The target is the damage-inducible protein CinA from Aliidiomarina.

Target sequence: MTAQKIPAITDSVAKLAEQLQAKDWLLATAESCTGGGVACACTDRPGSSAWFQGSVVSYSNQVKTDVLGVADVVLEQHGAVSVECAQAMARGAQLLLQTAVAVSTTGVAGPDGGTRAKPVGMVCFGFAIGKKLYSDIQYFNGDRQQIRAQACAHALAKLSFYLSEK

Starting binder sequence: GREAYQRLKKLRKRFLADAQAILNELDEEDEDGDGNRHHREDGEEVMEFFKQIMLAMDEALERMEKELKKQ

A model of the two together, with the target as the first chain:
């Protein structure tokens, strides 16, 4: 298995700060398996309050439904680790936190909890940009900490990519 | 009272889920005309309307909470 060539997280954050401020846009995050790591990376940059709005760490399914408005049927039919759930998480954060942009993470960080269909290292991402929804699936190698770090870096790099194409 | 406060909290939760469903349906209708400014503007206007509804619900909940604390 290969790690994707993911830009350094600080480079992605710097580019996102530039892209979001150019549009006067705010970013919200909705995190499950990354546990707040995406928000932490954003706020590590001084001045992030100009473009970073806030985060919901929806670790349990109950928080996904109660706080982010992920429909019960999404969790029943697709599970929490799914692009459908990731998209609902991102849209929920976007609406709840009043932002133009939101990114979400939900996956299996391990060491346990994987299945054949959803193995350890599988992470789904949702991206809400204006009214548009995008998703992505990645399969990361490594231990729990490495999987979570790669997911954080990928989320921000991919968001920057989508903002470049808009 | 407290019962009305709890009911409004439940309504807000349900609204957020329903708002997502509506926005997803609007994206599906926009699929054939993707890039059409008319269709995109409709979805953006609805989303901004939903954000305003969320804000109004939050303000109402705040006022109710303040009234409950006076009692």
């Amino acid at each position: 298995m290969t790690a994707q060539k993911i830009p350094a997280i600080t480079d992605s954050v710097a580019k996102l700060a530039e892209q979001l401020q150019a549009k006067d846009w705010l970013l919200a995050t909705a995190e499950s398996c990354t546990g707040g790591g995406v928000a932490c990376a954003c706020t590590d940059r001084p001045g992030s309050s100009a473009w970073f709005q806030g985060s919901v760490v929806s670790y349990s399914n109950q928080v996904k439904t109660d706080v982010l408005g992920v429909a019960d049927v999404v969790l029943e039919q697709h599970g929490a680790v799914s692009v459908e759930c990731a998209q609902a998480m991102a849209r929920g954060a976007q609406l709840l936190l009043q932002t133009a942009v939101a990114v979400s993470t939900t996956g299996v960080a391990g060491p346990d909890g994987g299945t054949r269909a959803k193995p350890v290292g599988m992470v789904c991402f949702g991206f809400a940009i204006g009214k548009k929804l995008y998703s992505d699936i990645q399969y990361f190698n490594g231990d729990r900490q490495q999987i979570r770090a790669q997911a954080c870096a990928h989320a921000l790099a991919k968001l920057s990519f989508y903002l470049s194409e808009k | 009272g407290r019962e009305a406060y709890q009911r409004l909290k439940k309504l807000r939760k349900r609204f957020l889920a329903d708002a997502q469903a509506i926005l997803n349906e609007l994206d599906e209708e926009d699929e054939d005309g993707d890039g059409n400014r008319h269709h995109r503007e409709d979805g953006e206007e609805v989303m901004e309307f939903f954000k305003q509804i969320m804000l109004a619900m939050d303000e109402a909940l705040e006022r109710m909470e303040k009234e409950l604390k006076k009692q």

All structures and binding effects described here are computed predictions, not measurements.

## Trial 1

What do two tyrosines, A19Y in the binder's first helix and R40Y in its second, do to binding?

The variant is predicted to bind much more weakly, and the starting design stays. A19 only grazes target L95, while R40 rests against target K131. The variant cannot be placed reliably, so crowding by a bulky ring is only a guess, and neither mutation can be singled out.

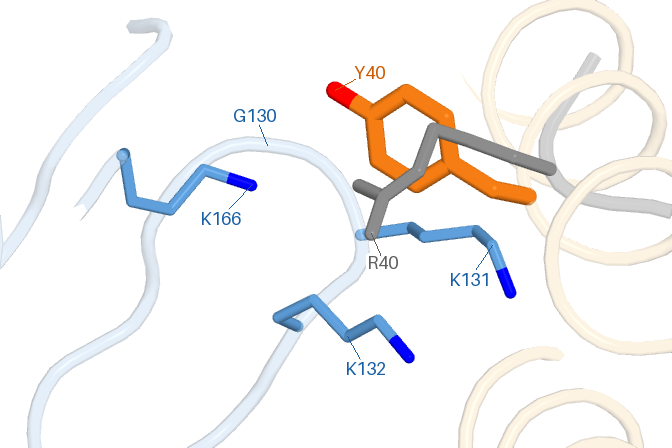
R40Y, with the variant overlaid on the earlier pose, showing the old side chain in gray, the new in orange and target G130, K131, K132 and K166 in blue. Only one of the repeated predictions is pictured each time, with dashes for its possible hydrogen bonds; the text follows the consensus of the predictions, so the two can differ.

## Trial 2

How does the binder fare with K51S and M54N in helix 2?

These mutations are expected to reduce affinity and are dropped. K51 lies against target Q98 and hydrogen-bonds to the backbone of target T99, while M54 touches target L96. No dependable pose emerges afterward, but short polar side chains probably lack the reach and nonpolar surface for these contacts.

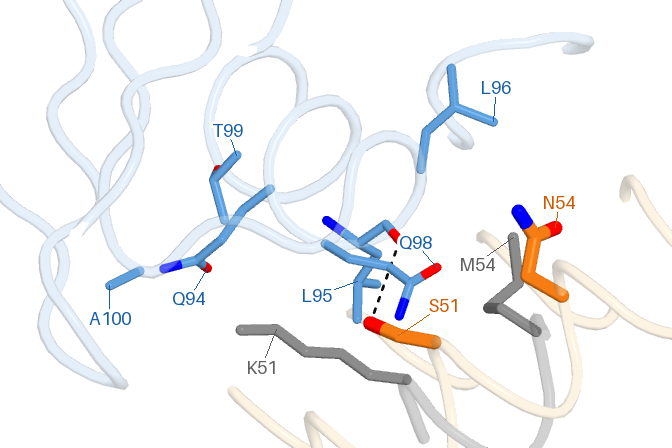
K51S and M54N beside target L95, L96, Q98 and T99.

## Trial 3

What follows from R40Q alone, in helix 2?

Predicted binding is about the same, so R40 stays. Glutamine keeps the contact with target K131, adds one with target K132 and removes a positive charge near target K166. Easing that repulsion apparently counts for little.

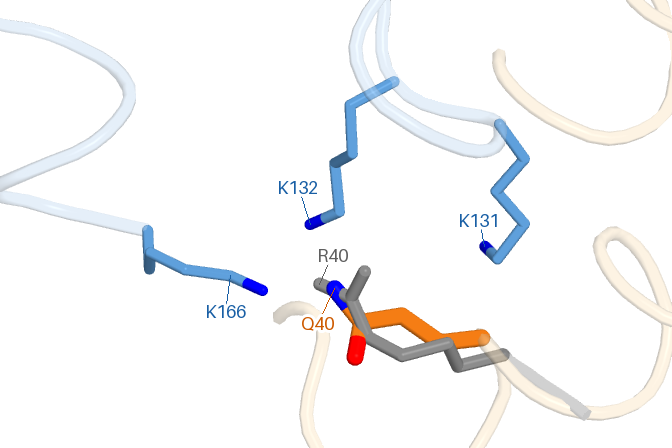
R40Q near target K131, K132 and K166.

## Trial 4

Q20N shortens a helix 1 side chain by one carbon. What is the effect?

The binder is predicted to bind more tightly, making this the best design so far. Q20 hydrogen-bonds to the target backbone at L68, G69 and A88. N20 keeps the bonds to L68 and A88 and still nestles against target A88 and R91. Nearby, binder N24 gains contact with target L133, and binder D27 loses its salt bridge to target K131.

An amide can both donate and accept hydrogen bonds, which suits exposed backbone. The shorter one may let the helix settle more comfortably.

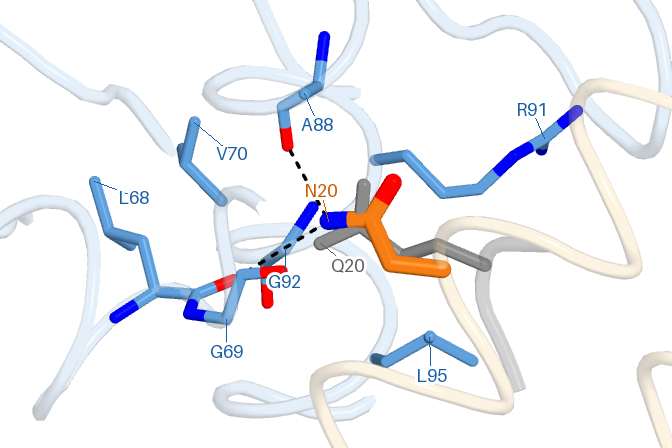
Q20N among target L68, G69, A88 and R91.

## Trial 5

What happens when N20S and R40A put a smaller side chain in each helix?

Weaker binding is predicted, and the pair is discarded. S20 still touches target R91 but loses the hydrogen bonds to the target backbone at L68 and A88. A40 hardly reaches target K131, which arginine rests against. Since position 40 tolerates glutamine, the lost hydrogen bonds are the likelier cause, though the trial does not isolate them.

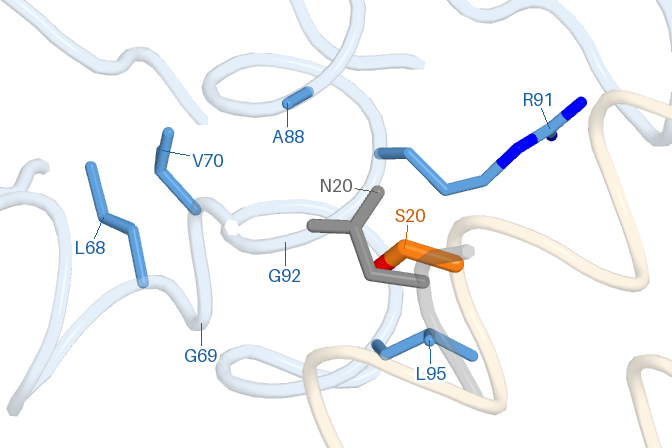
N20S with target L68, G69, A88 and R91.

## Trial 6

How does N24D in helix 1 combine with M54N in helix 2?

The combination is expected to reduce affinity sharply and is not kept. N24 touches target L133 and M54 touches target L96, but the variant has no trustworthy pose for comparison. Placing a charge beside one leucine and a polar amide beside the other plausibly makes both spots harder to bury.

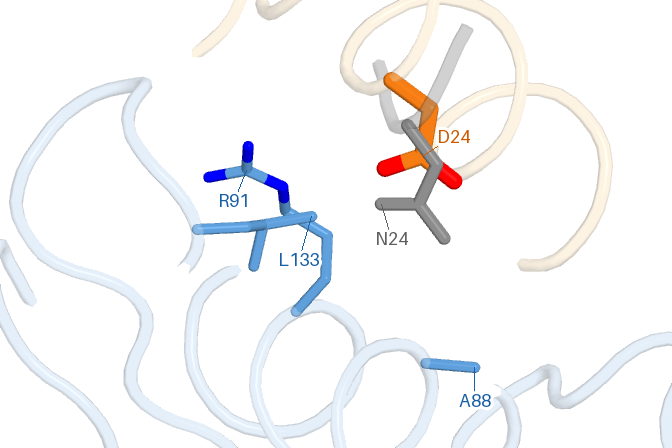
N24D beside target A88, R91 and L133.

## Trial 7

What comes of D27H in helix 1 together with K51R in helix 2?

This variant is predicted to bind more weakly, so neither mutation carries forward. H27 trades aspartate's salt bridge to target K132 for contact with target L133. R51 keeps the hydrogen bond to the backbone of target T99 but loses lysine's contacts with target Q98. Binder M47 gains contact with target Q94, while binder M54 leaves target L96. Either mutation could account for the decline.

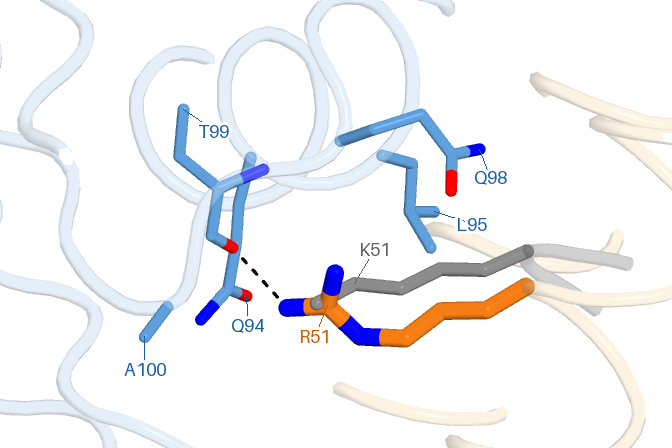
K51R near target Q94, Q98 and T99.

## Trial 8

What does A21Y, a large ring in place of a methyl group on helix 1, do?

It is expected to enhance affinity and joins the best design so far. A21 has no lasting target contact, whereas Y21 brushes target A71 and V73. Binder N24 also comes to rest against target R91, and binder D27 against target L133. Because the ring's own contacts are light, some of the benefit may come from a better-seated helix.

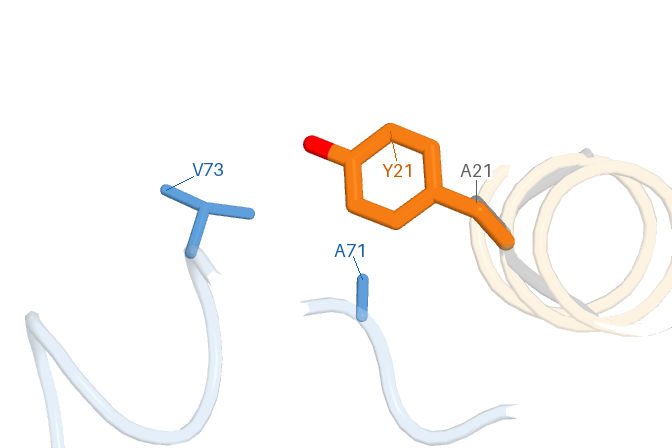
A21Y next to target A71 and V73.

## Trial 9

With Y21 in the binder, what does K51R do on its own?

The prediction is weaker binding, and K51 stays. Lysine lies against target Q98, bonds to it through the binder backbone and also hydrogen-bonds to the backbone of target T99. Arginine only skims those residues. Binder N24 loses a hydrogen bond to target R91, although binder L16 gains contact with target L96. The charge is unchanged, so the broad tip of arginine is probably a poorer fit.

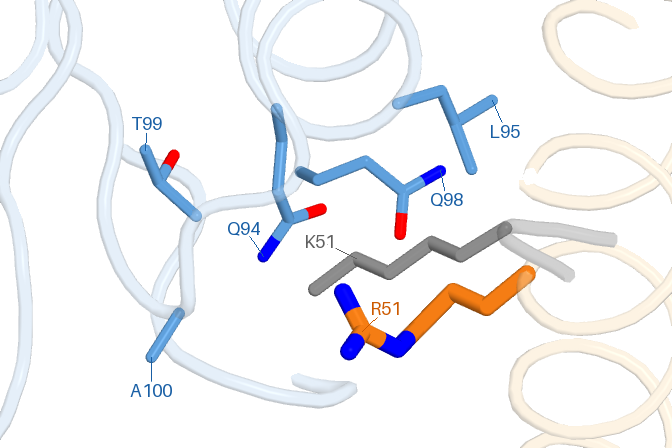
K51R alongside target Q94, L95, Q98 and T99.

## Trial 10

How does binding respond to D30W in helix 1 and E44D in helix 2?

The pair is expected to reduce affinity and is set aside. D30 lightly touches target K131, while W30 finds no stable partner. D44, like E44, contacts that lysine and hydrogen-bonds to its backbone. These contacts do not clearly explain the result, though removing a negative charge near the lysine may contribute.

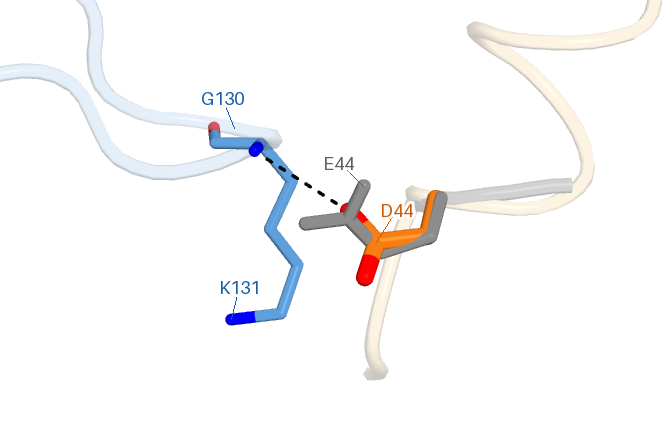
E44D beside target G130 and K131.

## Trial 11

What is the result of adjacent glutamates, L23E and N24E, on helix 1?

The binder is predicted to bind far more weakly, and both are rejected. L23 rests on target R91 and L95, while N24 hydrogen-bonds to that arginine and touches target L133. The variant's placement is uncertain. An arginine might seem to invite acidic partners, but burying charges beside the target's leucines probably costs more than the attraction returns.

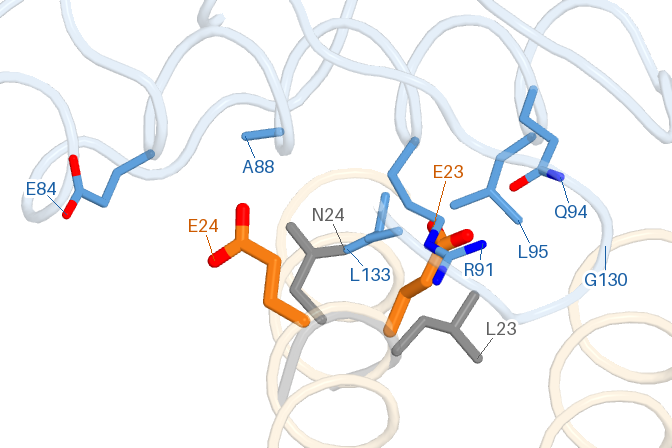
L23E and N24E, with the variant overlaid on the earlier pose, near target E84, R91, L95 and L133.

## Trial 12

What do A17Y and N20L, about a turn apart on helix 1, do together?

A large reduction in affinity is expected, so the best design so far is unchanged. A17 sits against target G69, and N20 hydrogen-bonds to the target backbone at L68, G69 and A88. Leucine's side chain cannot make such bonds, and tyrosine may be too large at position 17. Without a reliable pose, both explanations remain inferences.

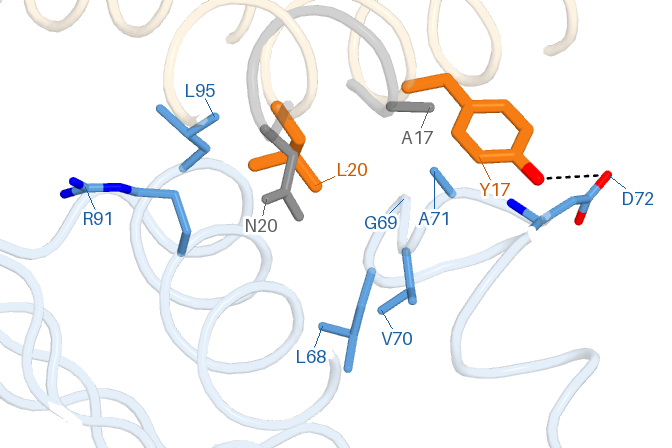
A17Y and N20L with target L68, G69, A71 and R91.

## Trial 13

How does the design fare with A17I in helix 1 and M47Y in helix 2?

It is predicted to bind more tightly, and both mutations are kept. I17 retains the contact with target G69 and extends to target A71. Y47 preserves methionine's contacts with target G130 and K131, and also leans on and hydrogen-bonds to target Q94. Either mutation may help by covering more surface.

Elsewhere, binder Y21 reaches target V74, binder N24 no longer lies against target R91, and binder K51 loses its hold on target Q98.

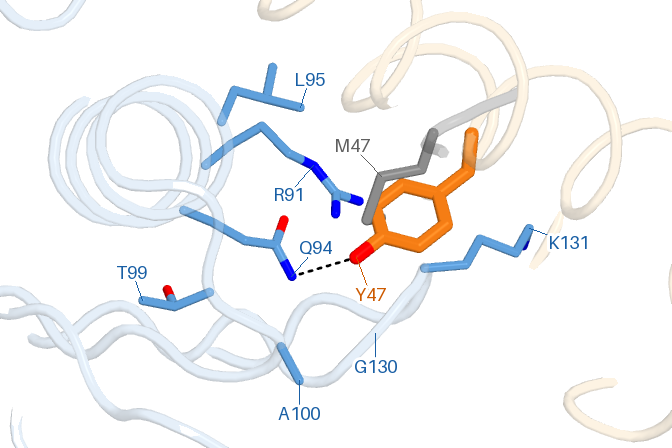
M47Y among target Q94, G130 and K131.

## Trial 14

What follows when K51M and L55K move a positive charge one turn along helix 2?

The pair is expected to enhance affinity, giving a new best design so far. By now K51 has no steady partner. M51 fits against target Q94, L95 and Q98, and its backbone hydrogen-bonds to Q98. Position 55 only grazes that glutamine before and after. The contacts suggest that a flexible, uncharged chain suits position 51, although K51M is not tested alone.

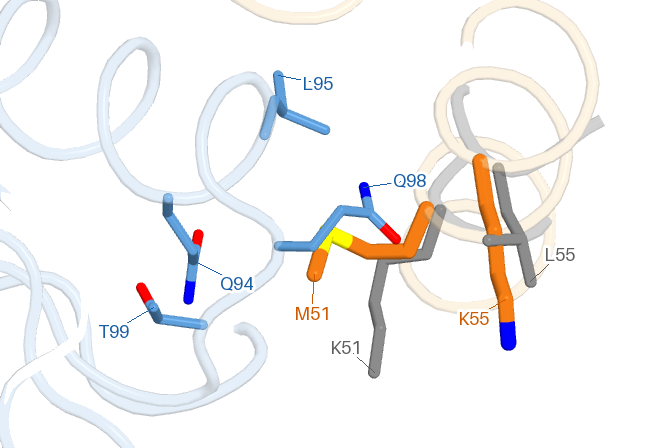
K51M and L55K near target Q94, L95, Q98 and T99.

## Trial 15

What happens when N20W and N24Y replace two amides on helix 1 with aromatic rings?

Much weaker binding is predicted, and both asparagines stay. N20 is tucked against target G69, A88 and R91, bonding to the target backbone, and N24 hydrogen-bonds to target R91. No convincing pose results for the variant. Tryptophan is probably too bulky for the snug site at position 20, but the tyrosine may contribute too.

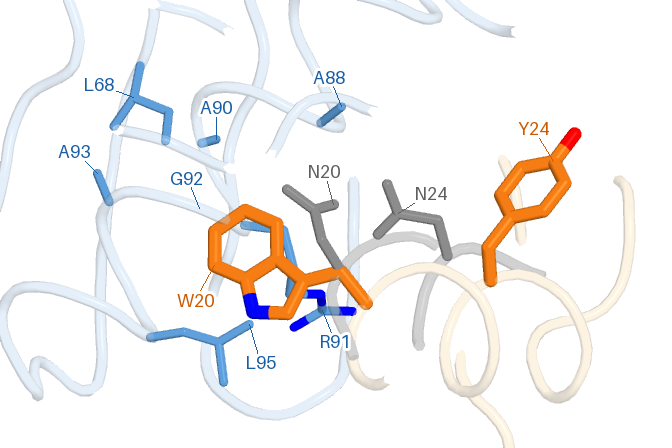
N20W and N24Y with target L68, A88, R91 and L95.

## Trial 16

What does D27H do by itself?

Predicted affinity hardly moves, so D27 remains. Histidine gives up a salt bridge to target K131, keeps the contact with target L133 and gains a hydrogen bond to that leucine's backbone. The exchange appears to be roughly even. It also hints that K51R drives the loss in trial 7, although the surrounding design differs.

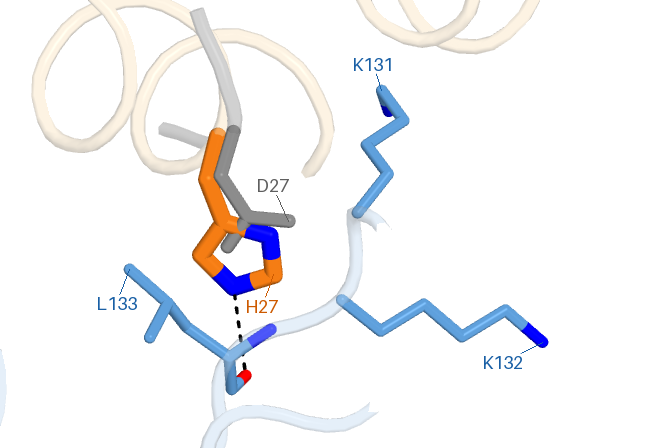
D27H beside target K131, K132 and L133.

## Trial 17

How do N24L in helix 1 and R40E in helix 2 affect binding?

The variant is predicted to bind about as tightly and is not adopted. L24 loses the hydrogen bond to target R91 and only brushes target V74, E84, Q87 and L133. E40 stays at the fringe, near target K131 and K132, and binder L16 gains contact with target L96. The lost hydrogen bond seems dispensable, unless the other changes compensate for it.

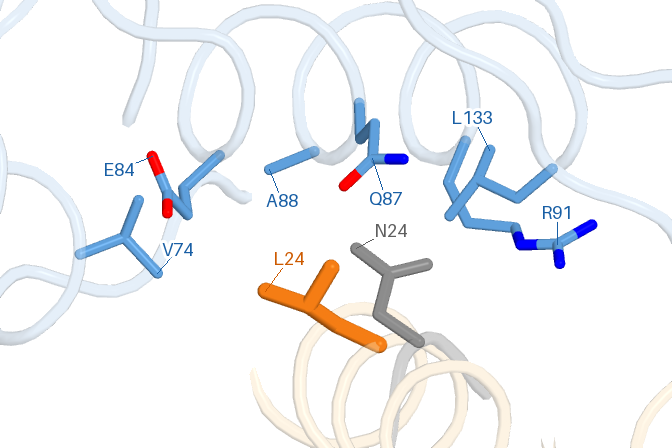
N24L among target V74, E84, Q87, R91 and L133.

## Trial 18

What does D58V, exchanging an acid for a nonpolar side chain on helix 2, do?

Affinity is expected to stay much the same, and D58 is retained. Either side chain only just reaches target L96. Binder L16 and M54 gain contact with that leucine, while binder M51 loses contact with target Q94. Position 58 may be too peripheral for its chemistry to matter much.

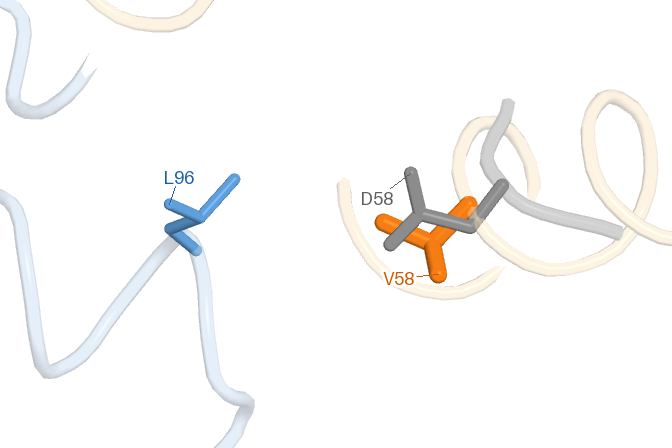
D58V near target L96.

## Trial 19

What is the effect of adding a negative charge to helix 2 with H38E?

Predicted binding is essentially unchanged, and the mutation is left out. Neither histidine nor glutamate makes lasting contact with the target, which probably explains the indifference.

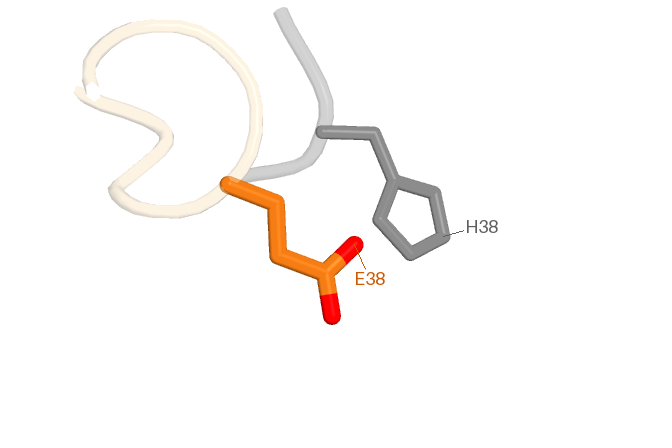
H38E, with no target residue close enough to be drawn.

## The resulting design

The best design overall comes from trial 14 and carries A17I, Q20N, A21Y, M47Y, K51M and L55K. It is predicted to bind much more tightly than the starting design, and its interface is modelled with confidence.

Final binder sequence: GREAYQRLKKLRKRFLIDANYILNELDEEDEDGDGNRHHREDGEEVYEFFMQIMKAMDEALERMEKELKKQ

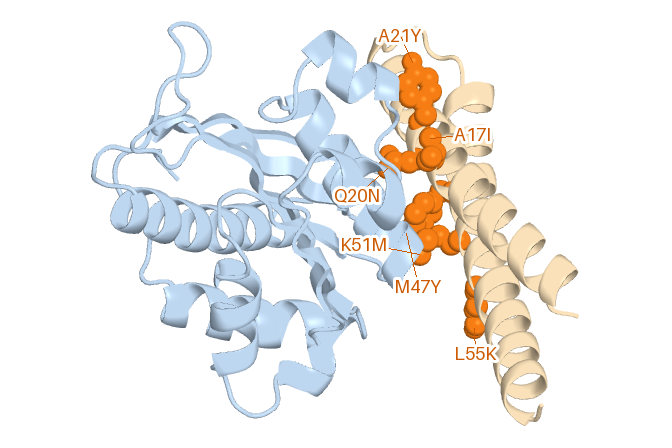
The whole final complex, with the target in pale blue, the binder in pale orange and side chains that differ from the start as orange spheres.

## What this target wants

On binder helix 1, the predictions favor asparagine at position 20, where a short amide bonds to the target backbone at L68, G69 and A88. Around it, they favor nonpolar surface: binder L16 and L23 against target L95, binder I17 against target G69 and A71, and binder Y21 against target V73 and V74. Salt bridges flank this center, joining binder K13 to target D66 and binder D27 and D30 to target K131, though histidine serves about as well at position 27.

On helix 2, the favored designs have tyrosine at 47, offering a ring and a hydrogen bond to target Q94, and flexible methionines at 51 and 54 over target L95 and its surroundings. Binder E44 lies against target K131. Binder positions 38 and 58 appear tolerant, as does 40 toward glutamine or glutamate.

The predictions disfavor arginine at binder position 51. They also disfavor designs with serine, leucine or tryptophan at 20, acids at 23 or 24, short polar residues at 51 or 54, tyrosine at 17 or 24, A19Y with R40Y, or D30W with E44D. Those warnings all come from paired mutations, so each applies less certainly to a single residue.